# Side-chain replacements in a nanobody against Migration and invasion enhancer 1

The target is Migration and invasion enhancer 1 from Culex: MEESAASSTQSHPVRVDIEYCTVCNSKPQCVELSRLIEERVPGAQVTCKTGRRGTFEVQINETLVHSKLGSMAFPDYEAVVENVQAAAAGKPVNKVKEQPITDCVIQ

The starting nanobody, numbered sequentially rather than by an antibody scheme, is: EVQLVESGGGLVQPGRSLTLSCAASGFSIEDFIMGWYRQAPGKQRELVAAIFDEETYLADSVKGRFTISRDNAKNSIYLQMNSLRPEDTALYYCAALDQSSNSKYWGQGTQVTVSS

Predicted complex (target, then binder):
């Protein structure tokens, strides 16, 4: 049994695709999320790719789990990691909750 | 100082139209995701529309009736609301997301009431 070094002998392939906005200074968010995913789920394939303006769109195995434009927020990183772990275990993925945002009242 | 000032709310009859405006100062709207939220009594605040560059988002409940737009020269965004329904009654807030600091800024809100 050639895969016995991991906790599962039947880990499932996981591909994470993150489309982000180049001009919105979102690359550091993508890099940090990628690093966390790869650290917590070795073997997950994470791609940070530039795309449409205003985006930070996270897909796990082609399932969209977060959209920045459609929520006006970045995703909760731990919720993304939990979904990647679920996908690696062959379980379904779900929409992730948003990061808590520092609200500023502006007048 | 960052400021968002909404205007254009009011009492209108069902089926009529209303345009909301949000004037921003202290920042360029080109650099922020701009949007409109609404909050009806007893309900959670919900995102209605958002815009950044040429990309827009509209909530399913308002698609085909509402349009969001921007005017960079006036540093303002607009919400065109057509075919208004009583369920559109809410306090409407302009919002700006600073993507670099992950901070969201809010206006004070403008009331829209759709009633016979």
């Amino acid at each position: 049994m050639e895969e016995s070094a991991a906790s599962s002998t039947q880990s499932h392939p996981v591909r994470v695709d993150i489309e982000y906005c180049t001009v919105c200074n979102s690359k550091p968010q993508c890099v940090e999320l990628s690093r966390l995913i790869e650290e917590r789920v070795p073997g997950a394939q994470v791609t940070c790719k530039t795309g449409r303006r205003g985006t930070f769109e996270v897909q796990i195995n082609e399932t969209l789990v977060h959209s920045k434009l459609g929520s006006m927020a970045f995703p909760d990183y731990e919720a993304v990691v939990e979904n990647v772990q679920a996908a690696a275990a062959g379980k379904p993925v779900n929409k992730v909750k948003e990061q808590p945002i520092t609200d500023c009242v502006i007048q | 100082e960052v400021q968002l000032v909404e205007s254009g709310g009011g009492l209108v009859q069902p089926g009529r139209s209303l345009t909301l405006s949000c004037a921003a100062s202290g920042f360029s709207i080109e650099d922020f995701i701009m949007g409109w939220y609404r909050q009806a009594p007893g309900k959670q605040r919900e995102l209605v529309a958002a815009i950044f560059d040429e990309e827009t988002y509209l909530a399913d409940s308002v698609k085909g009736r509402f349009t969001i737009s921007r005017d960079n020269a006036k540093n303002s965004i607009y919400l065109q609301m057509n075919s208004l329904r009583p369920e559109d009654t809410a306090l409407y807030y302009c919002a700006a997301l600073d993507q670099s600091s992950n901070s969201k800024y809010w206006g004070q809100g403008t009331q829209v009431t759709v009633s016979s």

All structures and effects on binding described here are computed predictions, presumably reasonable guesses, and none has been measured.

## CDR2 and the end of CDR3

Swapping in A50E, Y57V and Y105H is predicted to leave the nanobody a weaker binder. In the starting design, Ala50 and Tyr57 of CDR2 rest against the target loop bearing Leu69, Gly70 and Met72, while Tyr105 of CDR3 meets target Cys104. The mutant cannot be placed reliably, and no single replacement can be blamed. The starting design remains the running best.

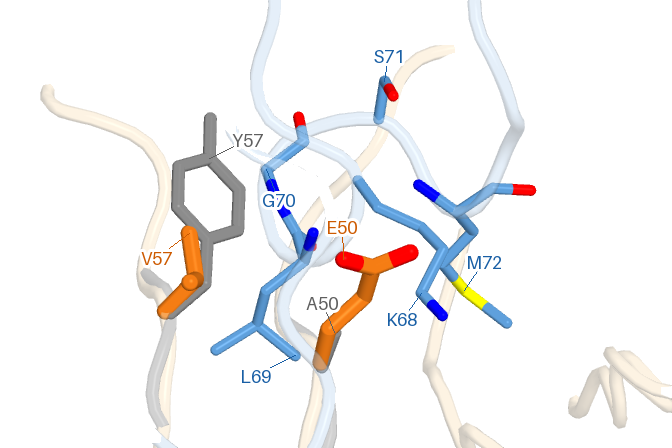
Y57V and A50E, overlaid on the earlier pose beside target Lys68 to Met72, with old side chains gray, new ones orange and target residues blue. In every panel, a dashed line is a polar contact in that particular model; the text counts only contacts that most of the models share.

The Y105W mutant is modelled as essentially no different from the running best in binding. Tryptophan keeps the contact with target Cys104 and also reaches target Ile106, but the extra surface brings no evident benefit, and Tyr105 stays.

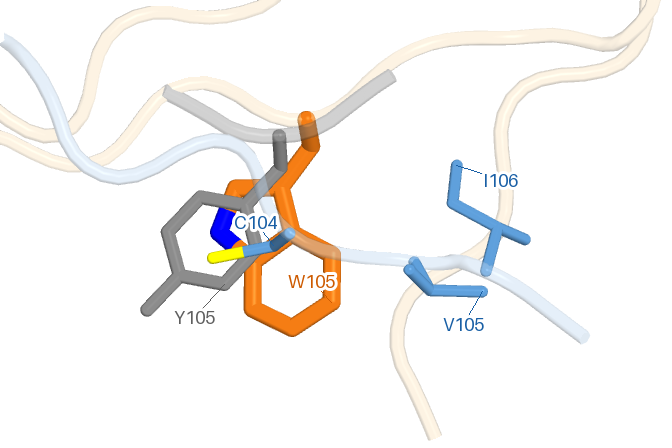
Y105W beside target Cys104, Val105 and Ile106.

## Around target Cys24, Arg52 and Arg53

Computationally, the binder carrying Q99L in CDR3 binds favorably compared with the running best. Gln99 lies against target Cys24 and hydrogen-bonds to target Lys68, whereas leucine packs against target Cys24 and Gly54, suggesting a site suited to a nonpolar group. The binder's Asn102 takes over the bond to Lys68, and its Asp31 replaces its Asp53 as the salt-bridge partner of target Arg53. Q99L is carried forward.

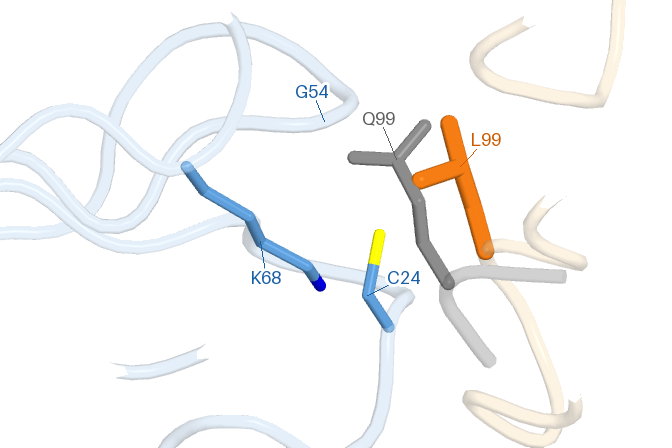
Q99L with target Cys24, Gly54 and Lys68, the old binder overlaid on the new pose.

The affinity of the E30S mutant is estimated to be close to that of the running best. This CDR1 position hydrogen-bonds to target Arg53 through its backbone, which serine does just as glutamate does. Glu30 is retained.

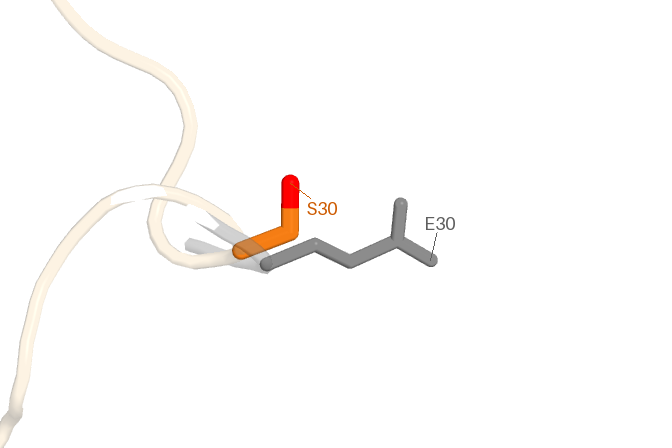
E30S, with no target residue near enough to be drawn.

When the E55R mutant is set against the running best, its predicted binding is superior. Glu55 in CDR2 forms a salt bridge with target Arg52 and touches target Leu69. Arginine instead lies along Arg52 and hydrogen-bonds to the backbone of target Arg53, while the binder's Leu47, Ala50 and Tyr57 gain contacts at target Leu69 or Gly70. These gains apparently outweigh the cost of bringing two positive charges together, and E55R is kept.

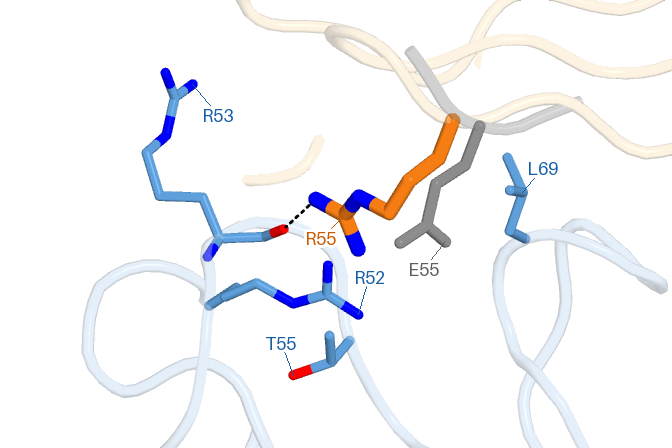
E55R among target Arg52, Arg53, Thr55 and Leu69.

## Around target Lys68, Met72 and Ile101

Introducing G35L in CDR1 is expected to leave the nanobody a much weaker binder. Gly35 only grazes target Met72, and with leucine there no dependable complex emerges. A plausible reading is that the larger side chain takes space that Met72 needs. Gly35 stays.

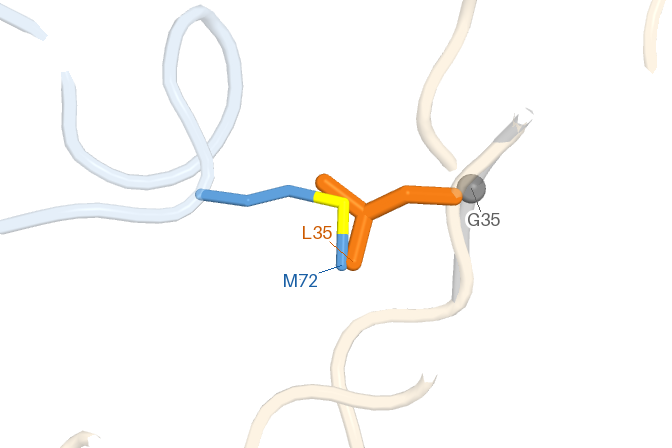
G35L overlaid on the earlier pose, next to target Met72.

The L99D mutant is predicted to be a weaker binder than the running best. Aspartate still meets target Cys24 and gains a salt bridge with target Lys68, but it gives up target Gly54, and the binder's Asn102 shifts from Lys68 to target Gln99 and Thr102. The ion pair probably does not repay the cost of stripping water from a charged group, and Leu99 remains.

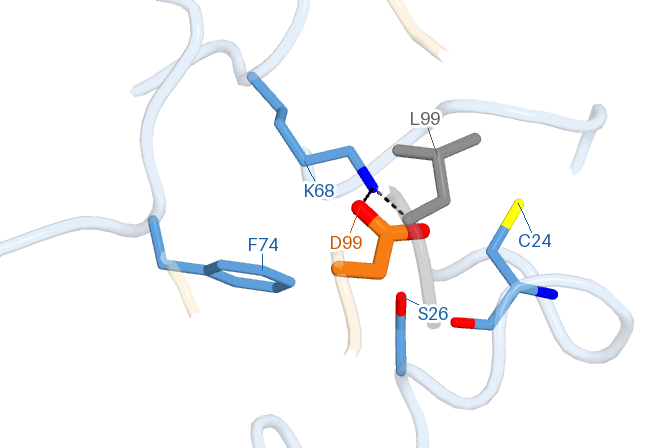
L99D with target Cys24, Ser26, Lys68 and Phe74, the old binder overlaid on the new pose.

In the computed comparison, the binder carrying K104L in CDR3 binds more favorably than the running best. Lys104 contacts target Met72 and hydrogen-bonds to its backbone, whereas leucine settles against target Ile101. Between these hydrophobic neighbors, an uncharged side chain seems worth the lost bond. K104L is carried forward.

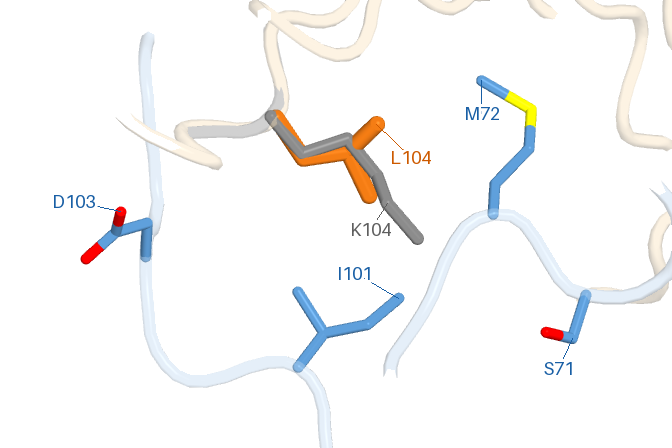
K104L beside target Ser71, Met72, Ile101 and Asp103.

With I29V, L99D and L104K together, affinity is estimated to be far lower than that of the running best. Binder position 29 has no lasting target contact in either form. Asp99 again trades target Gly54 for a salt bridge with target Lys68, and Lys104 returns from target Ile101 to Met72. Both charged residues have already compared poorly with leucine individually, so they probably account for much of the loss. None of these replacements is kept.

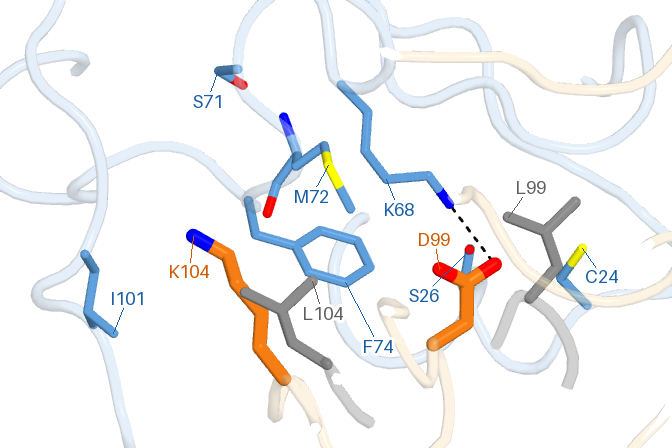
L104K and L99D with nearby target residues, including Cys24, Lys68, Met72 and Ile101.

The mutant combining F52L, S100I and L104Y is set against the running best, and its modelled binding is superior. Tyr104 keeps the contact with target Ile101 while adding packing on target Met72 and a hydrogen bond to its backbone, all without a charge. In CDR2, Leu52 retains the phenylalanine's contact with target Gly54 but not with target Arg53, which regains its salt bridge to the binder's Asp53. Ile100, like the serine before it, only brushes the target around Cys24. The credit cannot be divided, and all three replacements enter the running best.

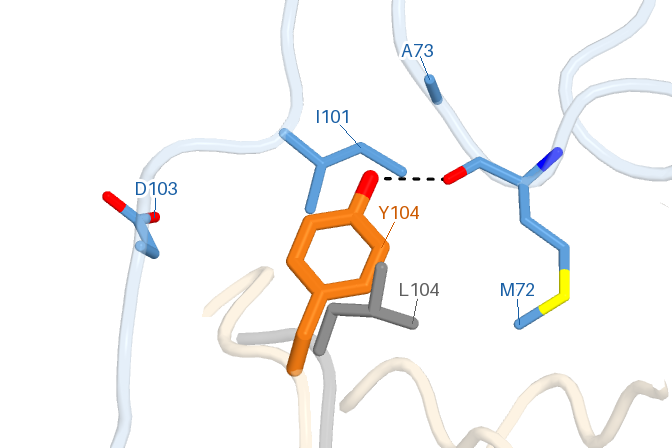
L104Y beside target Met72, Ala73, Ile101 and Asp103.

## CDR3 and its neighboring loops

Swapping in Y105D is predicted to leave the nanobody about as good a binder as before. Tyr105, which now leans on target Val105, gives way to an aspartate with no persistent target contact. As with tryptophan, the indifference suggests that this position contributes little. Tyr105 is retained.

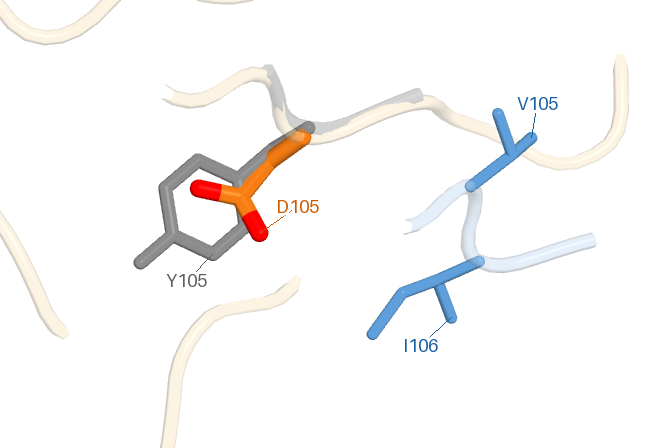
Y105D near target Val105 and Ile106.

The mutant bearing I51D, R55S and Y104N is computed to be a far weaker binder than the running best. It shortens both the arginine facing target Arg52 and Arg53 and the tyrosine spanning target Met72 and Ile101. The binder's Ile51 hardly reaches target Leu69, but this position usually points into the nanobody core, where a charge could disturb the fold. With no reliable pose, these explanations remain conjecture, and the mutant is set aside.

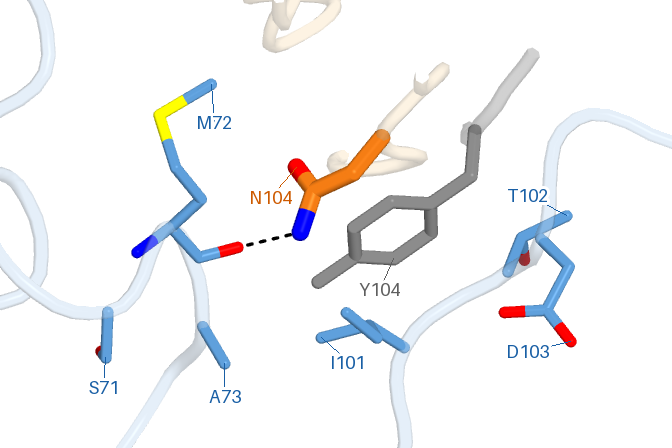
Y104N with target Ser71 to Ala73 and Ile101 to Asp103.

Computationally, the binder carrying L52A, S101T and Y104M binds very unfavorably compared with the running best. Ala52 loses the packing on target Gly54, and Met104 still touches target Met72 and Ile101 but lacks the tyrosine's hydrogen bond. Binder position 101 has no stable contact either way, while the binder's Glu30 loses its bond to target Arg53. Any of these losses could matter, and the running best is unchanged.

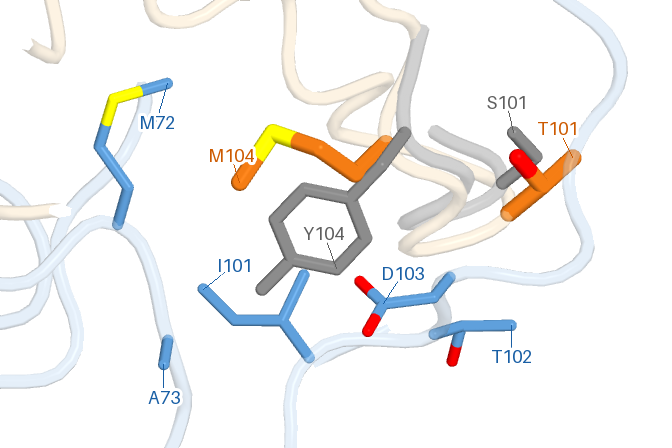
Y104M and S101T with target Met72, Ala73 and Ile101 to Asp103.

For the combination of I33W, L99V and Y104M, affinity is estimated to be much lower than that of the running best. Ile33 of CDR1 normally nestles against target Lys68, Leu69 and Met72, while Leu99 covers target Cys24 and Tyr104 bridges target Met72 and Ile101. The mutant yields no trustworthy arrangement, so its contacts cannot explain the result, and it is not retained.

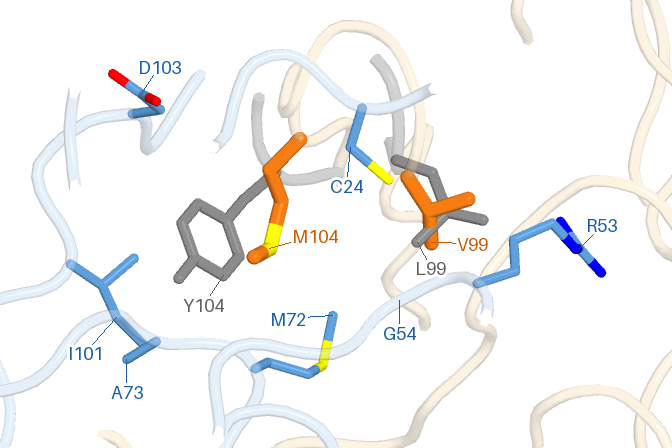
Y104M and L99V with nearby target residues, including Cys24, Gly54, Met72 and Ile101.

## Around target Gly54 and Leu69

When the A50M mutant is set against the running best, its predicted binding is far inferior. Ala50 touches target Met72, and methionine also reaches target Leu69, but the binder's Ile33 and Tyr57 both lose their hold on Leu69. The longer side chain appears to crowd an already fitted surface, and Ala50 stays.

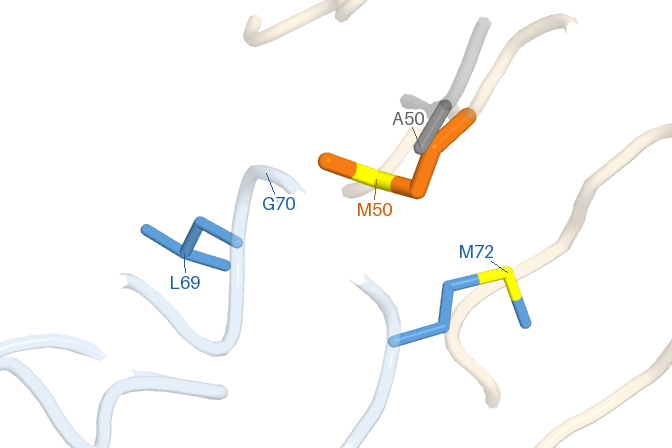
A50M beside target Leu69, Gly70 and Met72.

Introducing L52Q is expected to leave the nanobody a weaker binder. Leucine sits against target Gly54, whereas glutamine merely skims target Arg53, Gly54 and Leu69, and the binder's Tyr104 loses its packing on target Met72. A nonpolar side chain seems better suited to this spot, and Leu52 is kept.

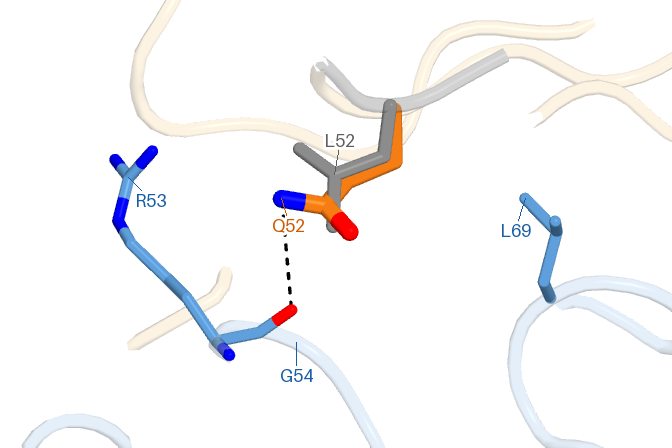
L52Q near target Arg53, Gly54 and Leu69.

The R55T mutant is modelled as a weaker binder than the running best. Threonine removes the like-charge pairing with target Arg52, but also the packing on it and the bond to the backbone of target Arg53. Together with the glutamate comparison, this suggests that reach and hydrogen bonding matter more here than charge complementarity. Arg55 remains.

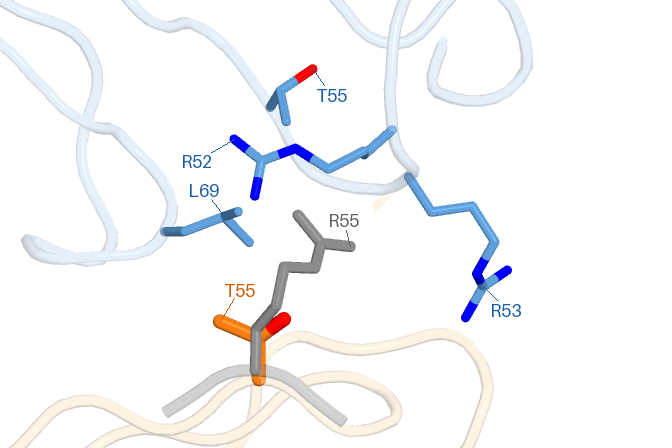
R55T among target Arg52, Arg53, Thr55 and Leu69.

In the calculation, the binder carrying Y57S binds comparably to the running best. Serine keeps the contact with target Leu69 and loses that with target Gly70, so the aromatic ring appears dispensable. The running best keeps Tyr57.

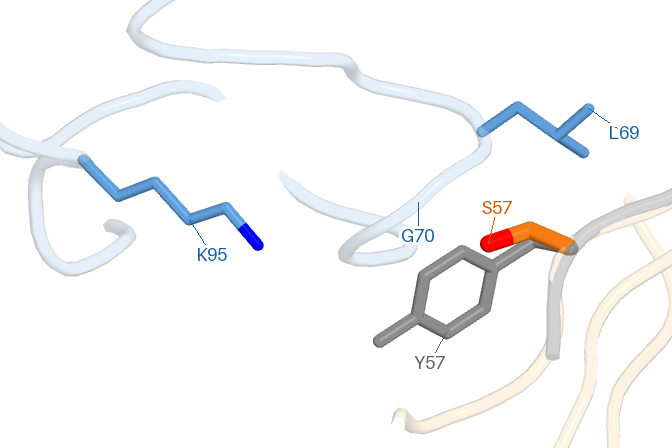
Y57S with target Leu69, Gly70 and Lys95.

The affinity of the I33W mutant is estimated to be far lower than that of the running best. Tryptophan preserves the contacts with target Lys68, Leu69 and Met72 and adds target Gly54. However, the binder's Asn102 loses its bond to Lys68, and its Tyr57 and Tyr104 no longer pack against Leu69 and Met72, respectively. The bulky ring probably wedges the surfaces apart, and Ile33 stays.

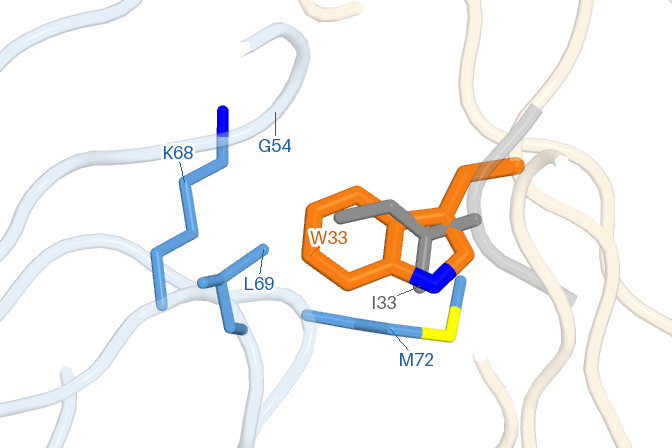
I33W against target Gly54, Lys68, Leu69 and Met72.

## The interface as a whole

The best design overall carries F52L, E55R, Q99L, S100I and K104Y. Its interface is modelled with confidence, and its predicted binding is far better than that of the starting nanobody.

Its sequence is: EVQLVESGGGLVQPGRSLTLSCAASGFSIEDFIMGWYRQAPGKQRELVAAILDERTYLADSVKGRFTISRDNAKNSIYLQMNSLRPEDTALYYCAALDLISNSYYWGQGTQVTVSS

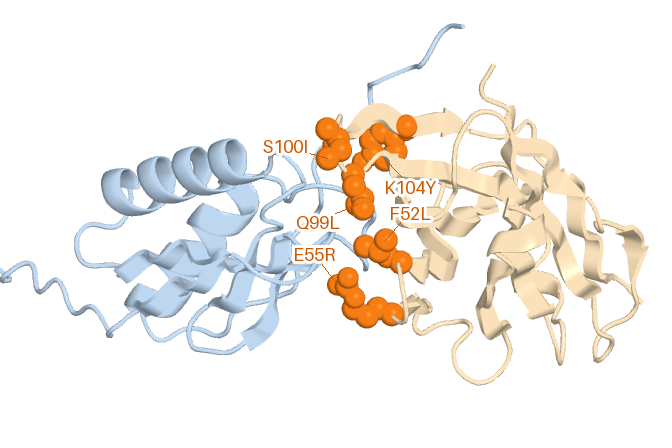
The whole final complex, with the target pale blue, the binder pale orange and side chains that differ from the start as orange spheres.

The predictions favor a binder that surrounds target Met72 with closely fitted, largely nonpolar residues: Ile33, Tyr37, Leu47, Ala50, Leu97 and Tyr104. Binder position 104 does better with leucine than with lysine, and tyrosine, tested only alongside other replacements, unites packing on target Ile101 with a bond to the Met72 backbone. Leucine is favored at binder positions 99 and 52, facing target Cys24 and Gly54, and arginine at position 55, where it reaches the backbone of target Arg53. Binder positions 57 and 105 appear more permissive.

The predictions disfavor added bulk at binder positions 33, 35 and 50, polar or charged residues in place of the leucines at 52 and 99, and a short side chain at 55. On this target they reward snug packing over an extra salt bridge or a larger side chain that displaces its neighbors.